# Design review: a helical minibinder against a DegV family protein

The target is an EDD domain protein of the DegV family from Bacillota, possibly a single domain of it: MAVKIIVGSTADVPKKVKERLIVVPLSVHFGDEEFMDGVTITHDEFYTKLENSLISPTTSQPSPMAFREKYEEVVKNGDSAVVITISSEFSGTYQSAVMGAKGLEDKVFVIDSKTASIGEGILCELALRLADEGTSAEKIVEILEKKRESVVVVALLDTLEYLLRGGRISKTSATIGKILSIKVVLTIKDGEIIPLGKARGIKNGNNLLTQEIEKVGGVDFNMPLLTGYTGTDDETIKKYILDAKNIWENNMEKPDYVCLGSVIGTHAGPGALGVAFFKR

The starting design is a minibinder of 69 residues: SELERARRQKERAHRRFERRVARLERRLREDPDMDEDEVQAMLDRIHDALLRYLRARGRYERAQIRANR

Modelled complex:
Amino acid sequence: MAVKIIVGSTADVPKKVKERLIVVPLSVHFGDEEFMDGVTITHDEFYTKLENSLISPTTSQPSPMAFREKYEEVVKNGDSAVVITISSEFSGTYQSAVMGAKGLEDKVFVIDSKTASIGEGILCELALRLADEGTSAEKIVEILEKKRESVVVVALLDTLEYLLRGGRISKTSATIGKILSIKVVLTIKDGEIIPLGKARGIKNGNNLLTQEIEKVGGVDFNMPLLTGYTGTDDETIKKYILDAKNIWENNMEKPDYVCLGSVIGTHAGPGALGVAFFKR
Amino acid sequence: SELERARRQKERAHRRFERRVARLERRLREDPDMDEDEVQAMLDRIHDALLRYLRARGRYERAQIRANR
């Protein structure tokens, strides 16, 4: 009996990790155009369309049936499943996953990650590690439910423009332009975006991001760690990893990084950086 | 209700943000040589109001999700 890890496409992980996961894609909508996230639209294509569109894309959660089809394949093979979803505070995906598991609860265990994106990613990496060690699906979920309280995601946004695209900002002005260009460090807690600080310029923003990582308790290097970027260009995350080497140099050469998917990208816009870790 | 309360809080935060933008723009029309440090302080207050609006909007969006359960 193997333990399979099932996720929504909102989980952002390295390619080698993703190949070990069963992915249930959400739908991404640019007006009347519909795409299956990670199936009919790549991250690069998503960011190109995002930058060229004045309309914020929307997403549709997977149906209970989409999850059920994956569950039945797993159970048919004599296996069990751990299902990790984006926070129920952001989406009805958790409810869909639970509804799809009706009648299969002895083999299919669903957890609300209470996080998003690379936060889901480090929970997935932990789950895979535990499955490799022979841990049962039920025990994996128990561990994840305890450990999700230690997951921290901290992000540096290059601009607030994309957060405001669906909002009611009545006019564009020089003053509004100045406000939108201030870099913000934020975290996500209990489904809420919490600003931690603001900075002008990339150097000060990167320094503030590093400071906020230490403030929340610092990184537990015995646990998974991921970084990421939004947009089509990974040079800014590579530079941050190098410039912030004092965070990780005594524990590892450098963390992995990934492109963040459509859910985070819609709100953050291109040019953002993120770090997900378990706090000490 | 939670949804209606969240909506009103979002609207209030939005109006506060807009009033602070309008105040700075009026001050700049009246004094184009306004001290740079004072302009920056007003921009900081506007930015703080914007972040409060974004948090309030987020709470409203979460309340909408809960109401659809």

The site has a hydrophobic centre formed by target L160, L163, L164, I176, I179 and P195, bordered by basic K198 and R200 and acidic E89 and E192. Binder helix 1 meets the stretch from target R168 to I176, while helix 2 runs from the basic edge across the centre to the acidic edge.

All structures and outcomes here come from computed predictions, with no measured affinities behind them. Each design edits the incumbent, the best design so far, and is judged against it.

## The hydrophobic centre and its basic edge

Design 1, E25->L/R57->M, is predicted to bind worse. In the incumbent, E25 on helix 1 hydrogen-bonds to target S173, and R57 on helix 2 to the backbone of target L163. Neither replacement side chain can supply those bonds, though the variant cannot be placed reliably enough to confirm that explanation.

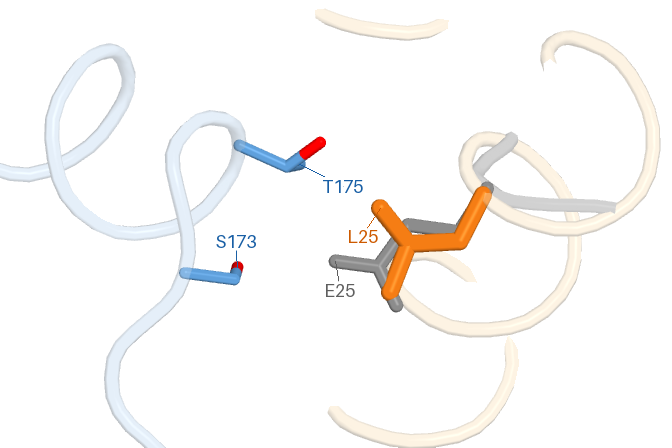
E25->L, overlaid on the earlier pose near target S173 and T175, with the old side chain gray, the new one orange and target residues blue. The close-ups each come from a single predicted structure, whose polar contacts are dashed; some don't hold up in repeat predictions, and the text doesn't count them.

Design 2, Y53->W/R57->L, leaves predicted binding about level, and the incumbent stays. On helix 2, tryptophan keeps target L164 and adds I169, while leucine gives up the hydrogen bond to target L163. Gain and loss may cancel.

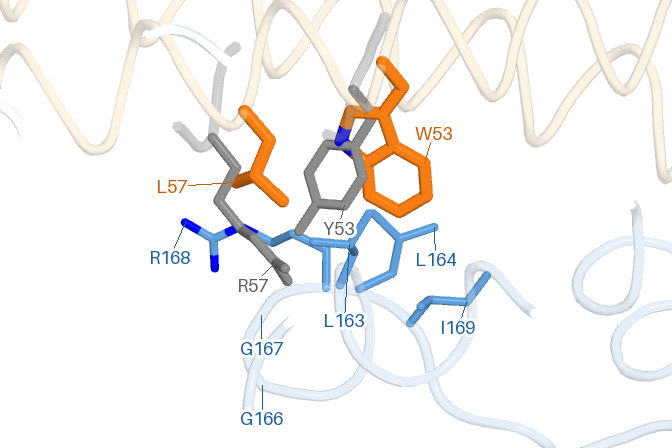
Y53->W/R57->L beside target L163, L164 and I169.

Design 3, D48->Q/R55->H, is less likely to bind, by the model. These helix 2 edits remove the charges that pair D48 with target K198 and R55 with target E192. The variant's placement is uncertain, so lost salt bridges are only a possible cause.

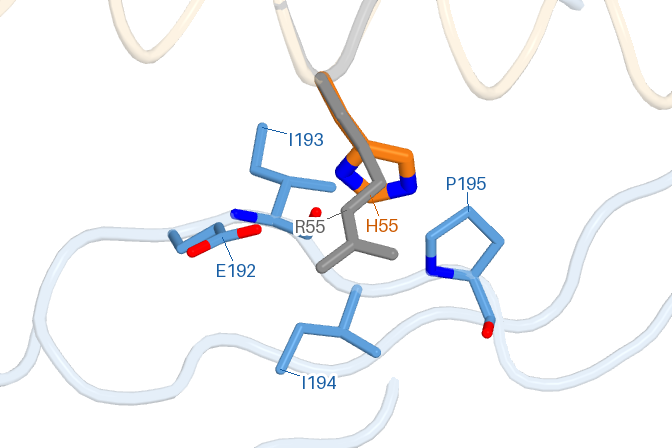
R55->H, overlaid on the earlier pose near target E192 and P195.

Design 4, H14->Y/H47->E, is predicted to boost binding and becomes the incumbent. On helix 1, tyrosine retains target R168 and also reaches I169. On helix 2, glutamate still lies against target I179 and I182 and adds salt bridges to K198 and R200. An acid plausibly suits that basic edge, but either edit could supply the gain.

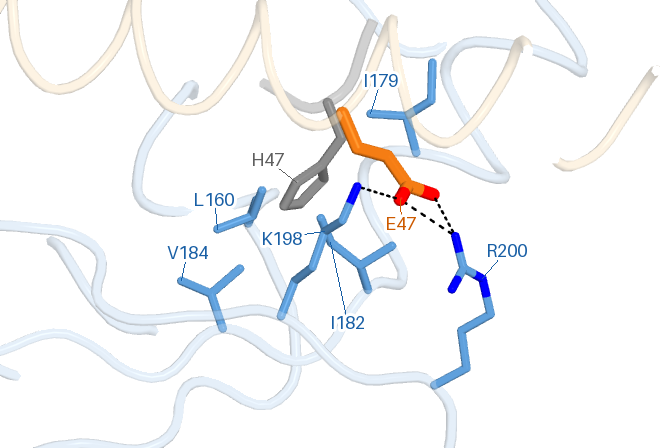
H47->E among target I179, I182, K198 and R200.

## The acidic edge and target P195

With F17->I/L51->F/R55->F, design 5 is a far poorer predicted binder. The smaller residue at 17, on helix 1, loses target I176. On helix 2, F51 keeps target V184 and P195 and adds K198, while F55 touches target E192 without the former salt bridge. Reduced packing and a ring beside an acid may both cost something.

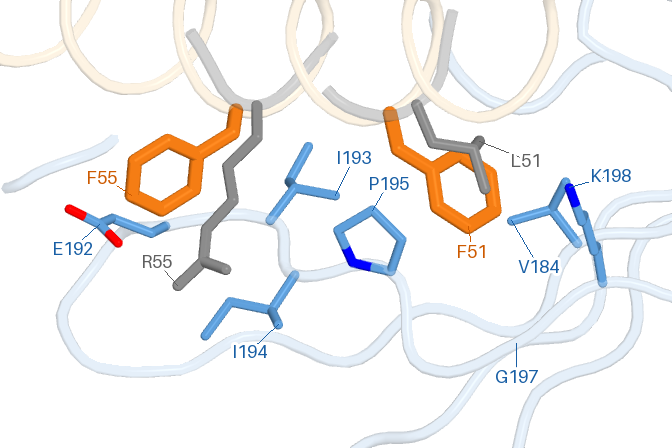
L51->F/R55->F near target V184, E192, P195 and K198.

Design 6, D44->M/Y53->A/R62->V, is predicted to diminish binding sharply. All three sit on helix 2. M44 preserves a backbone hydrogen bond to target K198, but A53 no longer reaches target I169. V62 keeps only a contact with target G191, losing arginine's hydrogen bond there and its salt bridge to E192. The two shortened side chains are the likelier culprits.

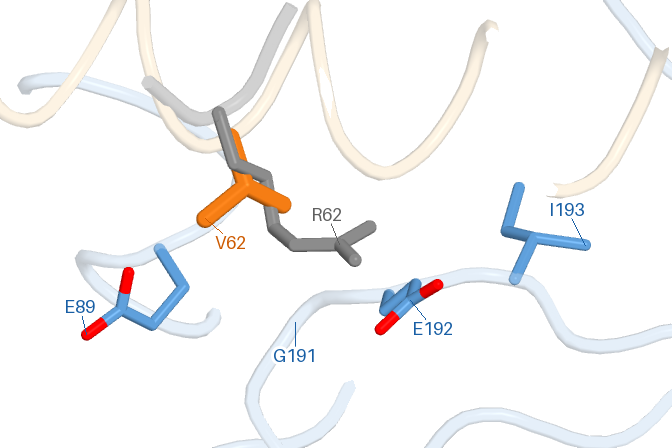
R62->V beside target E89, G191 and E192.

Design 7 carries Q40->E/R55->H and is predicted to bind worse. Q40 on helix 2 only grazes target R200, and glutamate finds no lasting partner. Histidine exchanges the salt bridge with target E192 for a hydrogen bond, perhaps a weaker link, and shifts from target I194 to P195.

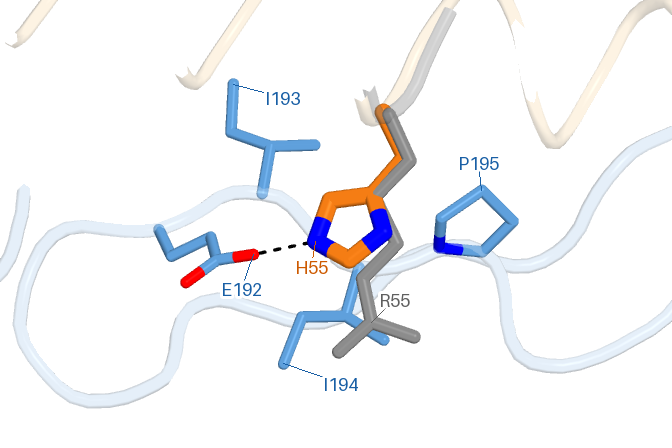
R55->H alongside target E192, I194 and P195.

Design 8, L54->I/R55->I/R62->K, is more likely to bind, by the model, and all three edits carry forward. I54 keeps target L160, L163 and L164. I55 abandons the salt bridge and rests on target P195, a reasonable partner for an aliphatic side chain. K62 still pairs with target E192 and hydrogen-bonds to the backbone of D190 instead of G191. Binder Y53 and R57 also gain target L164, suggesting a closer fit along helix 2.

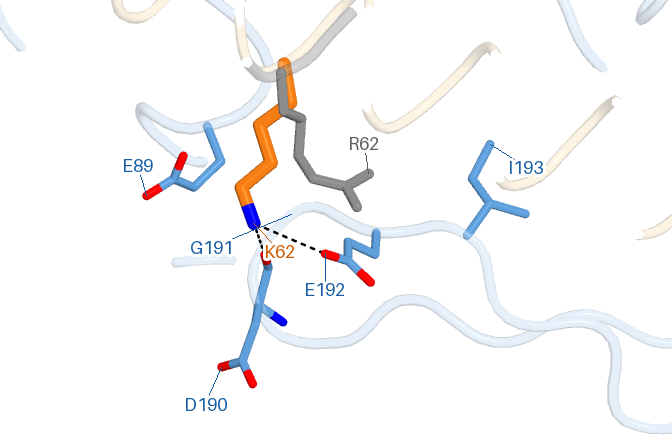
R62->K with target E89, D190, G191 and E192.

## The helix 1 flank and the charged edges

Design 9, L24->N/E47->A/K62->M, makes little difference to predicted binding and is not kept. N24 on helix 1 gains a hydrogen bond to target T175. A47 and M62 lose their salt bridges but retain some packing, and binder D44 picks up a salt bridge to target K198. The lost charge pairs therefore seem replaceable when other contacts compensate.

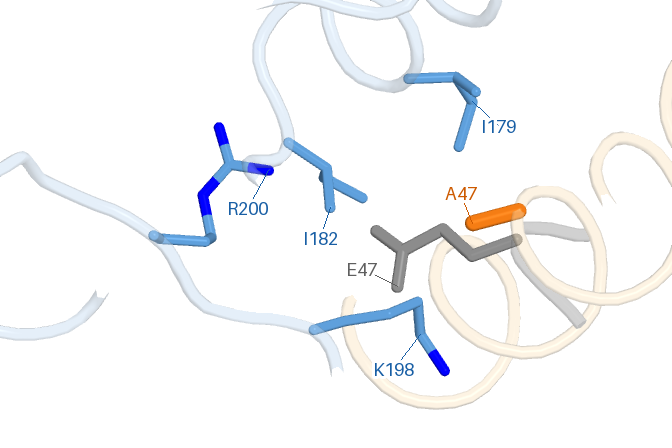
E47->A near target I179, I182, K198 and R200.

F17->H/D44->E makes design 10 a poorer predicted binder. Histidine holds target I169 but loses I176, and may be too polar for these isoleucines. E44 keeps the backbone bond to target K198 but, despite its unchanged charge, loses the salt bridge to R200.

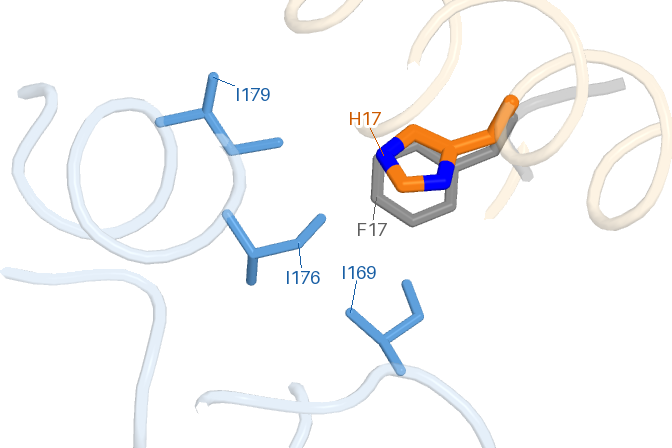
F17->H beside target I169, I176 and I179.

Design 11, F17->N/I54->L/R66->E, is predicted to bind much worse. N17 loses target I176 and scarcely reaches I169. L54 keeps only L163 of the target's leucine cluster. Near the end of helix 2, E66 puts a negative charge beside target E89, where arginine forms a salt bridge. Lost packing and repulsion probably add up.

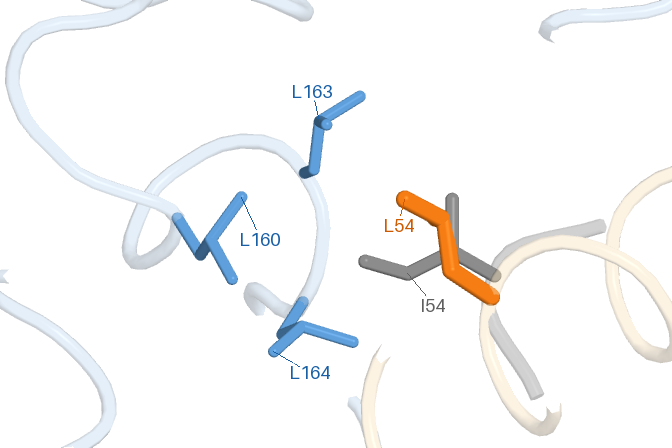
I54->L against target L160, L163 and L164.

Design 12, V21->F/D44->L, is predicted to diminish binding. F21 on helix 1 spreads over target I169, T175, I176 and I179, but binder Y14 loses I169 and F17 loses I176, as though the ring displaces its neighbours. L44 also gives up the polar links to target K198 and R200.

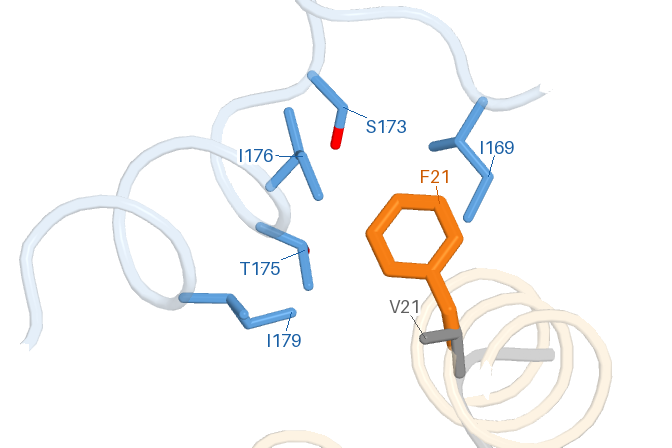
V21->F among target I169, T175, I176 and I179.

## The helix 2 face and the target loops

Design 13 restores starting residues with E47->H/I54->L/I55->R and is far less likely to bind, by the model. H47 touches target L160 but lacks the salt bridges to K198 and R200. L54 loses target L160, and R55 lies on target P195 without recovering its bridge to E192. Since design 9 tolerates alanine at 47, lost charge there may not explain the whole drop.

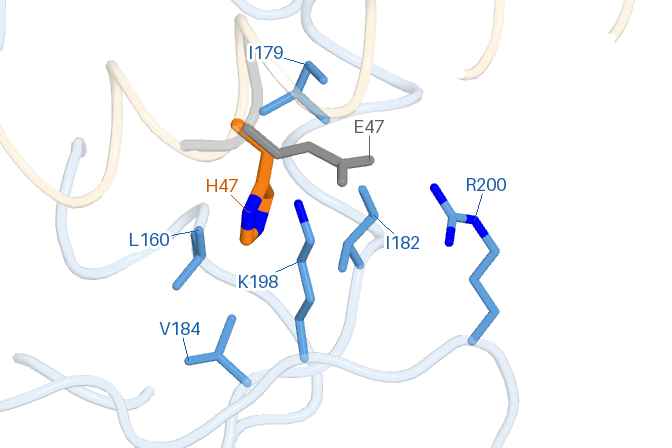
E47->H near target L160, I182, K198 and R200.

Design 14, L50->K/L51->N, is a much poorer predicted binder. In the incumbent, L50 covers target L160 and L164, and L51 covers target V184 and P195. No dependable pose emerges, but burying a charge and an amide on this nonpolar surface is likely to be costly.

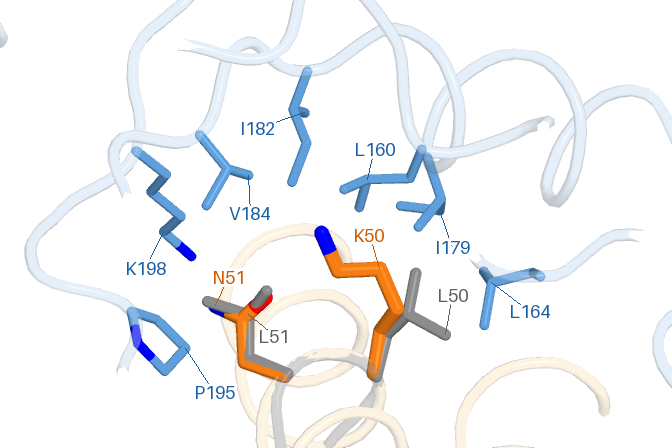
L50->K/L51->N, overlaid on the earlier pose near target L160, L164, V184 and P195.

With Y14->D/R59->N, design 15 is predicted to bind far worse. D14 forms a salt bridge with target R168 but loses tyrosine's packing against R168 and I169. On helix 2, N59 gives up arginine's bridge to target E192. The new charge pair apparently cannot repay these losses.

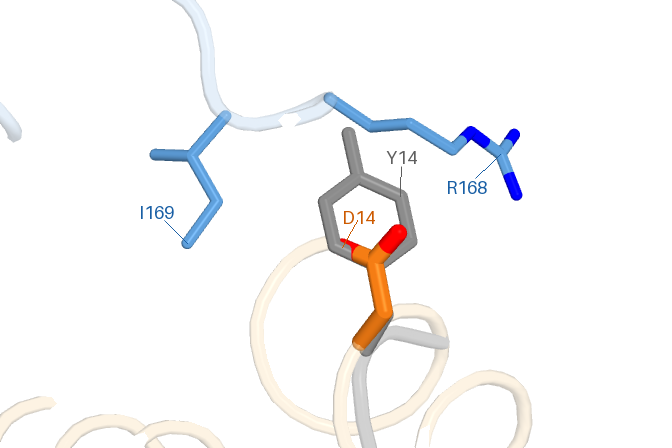
Y14->D beside target R168 and I169.

Design 16, L50->V/I65->V, is predicted to bind better and takes over as incumbent. V50 retains target L160 and L164 and adds I179. Near the end of helix 2, V65 keeps target F90 and adds E89 and S91. Smaller hydrophobic side chains may let the helix settle closer, though neither edit is tested alone.

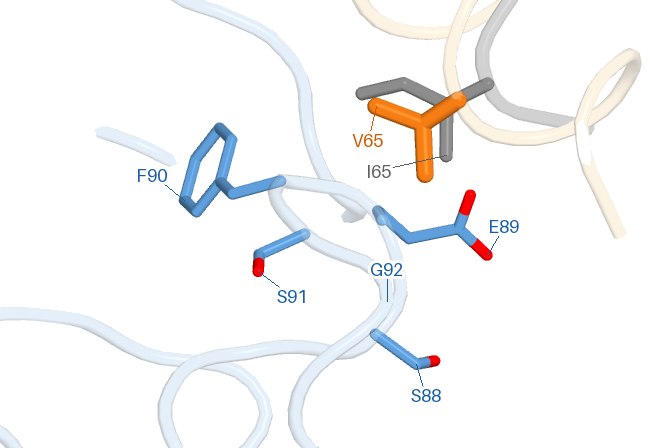
I65->V against target E89, F90 and S91.

## The whole interface

Design 16 is the best overall and a far better predicted binder than the start. It carries H14->Y/H47->E/L50->V/L54->I/R55->I/R62->K/I65->V.

Its sequence is: SELERARRQKERAYRRFERRVARLERRLREDPDMDEDEVQAMLDRIEDAVLRYIIARGRYEKAQVRANR

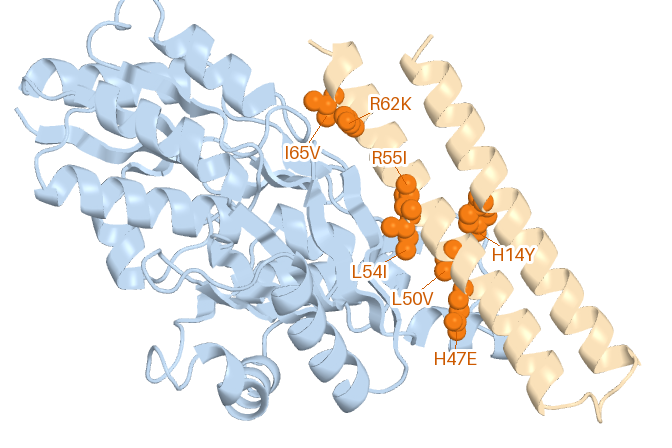
The final complex, with the target pale blue, the binder pale orange and side chains that differ from the start as orange spheres.

Every design combines edits, so preferences at single positions remain inferences. The predictions favor an aliphatic face on helix 2: V50 and I54 on the target's leucine cluster, L51 and I55 at target P195, and V65 at target F90. On helix 1 they favor aromatic Y14 by the target loop around R168, with F17 and a compact V21 on target I176.

Around that core, the predictions favor complementary charge. Binder E47 and D48 face the target's basic edge, while binder R59, K62, R66 and R69 face the acidic one, although the charges at 47 and 62 appear negotiable. They disfavor designs that put polar residues at 50 and 51, replace F17 or D44, enlarge V21, restore leucine at 54, drastically shorten the side chains at 14, 53, 59 or 62, or place an acid beside target E89.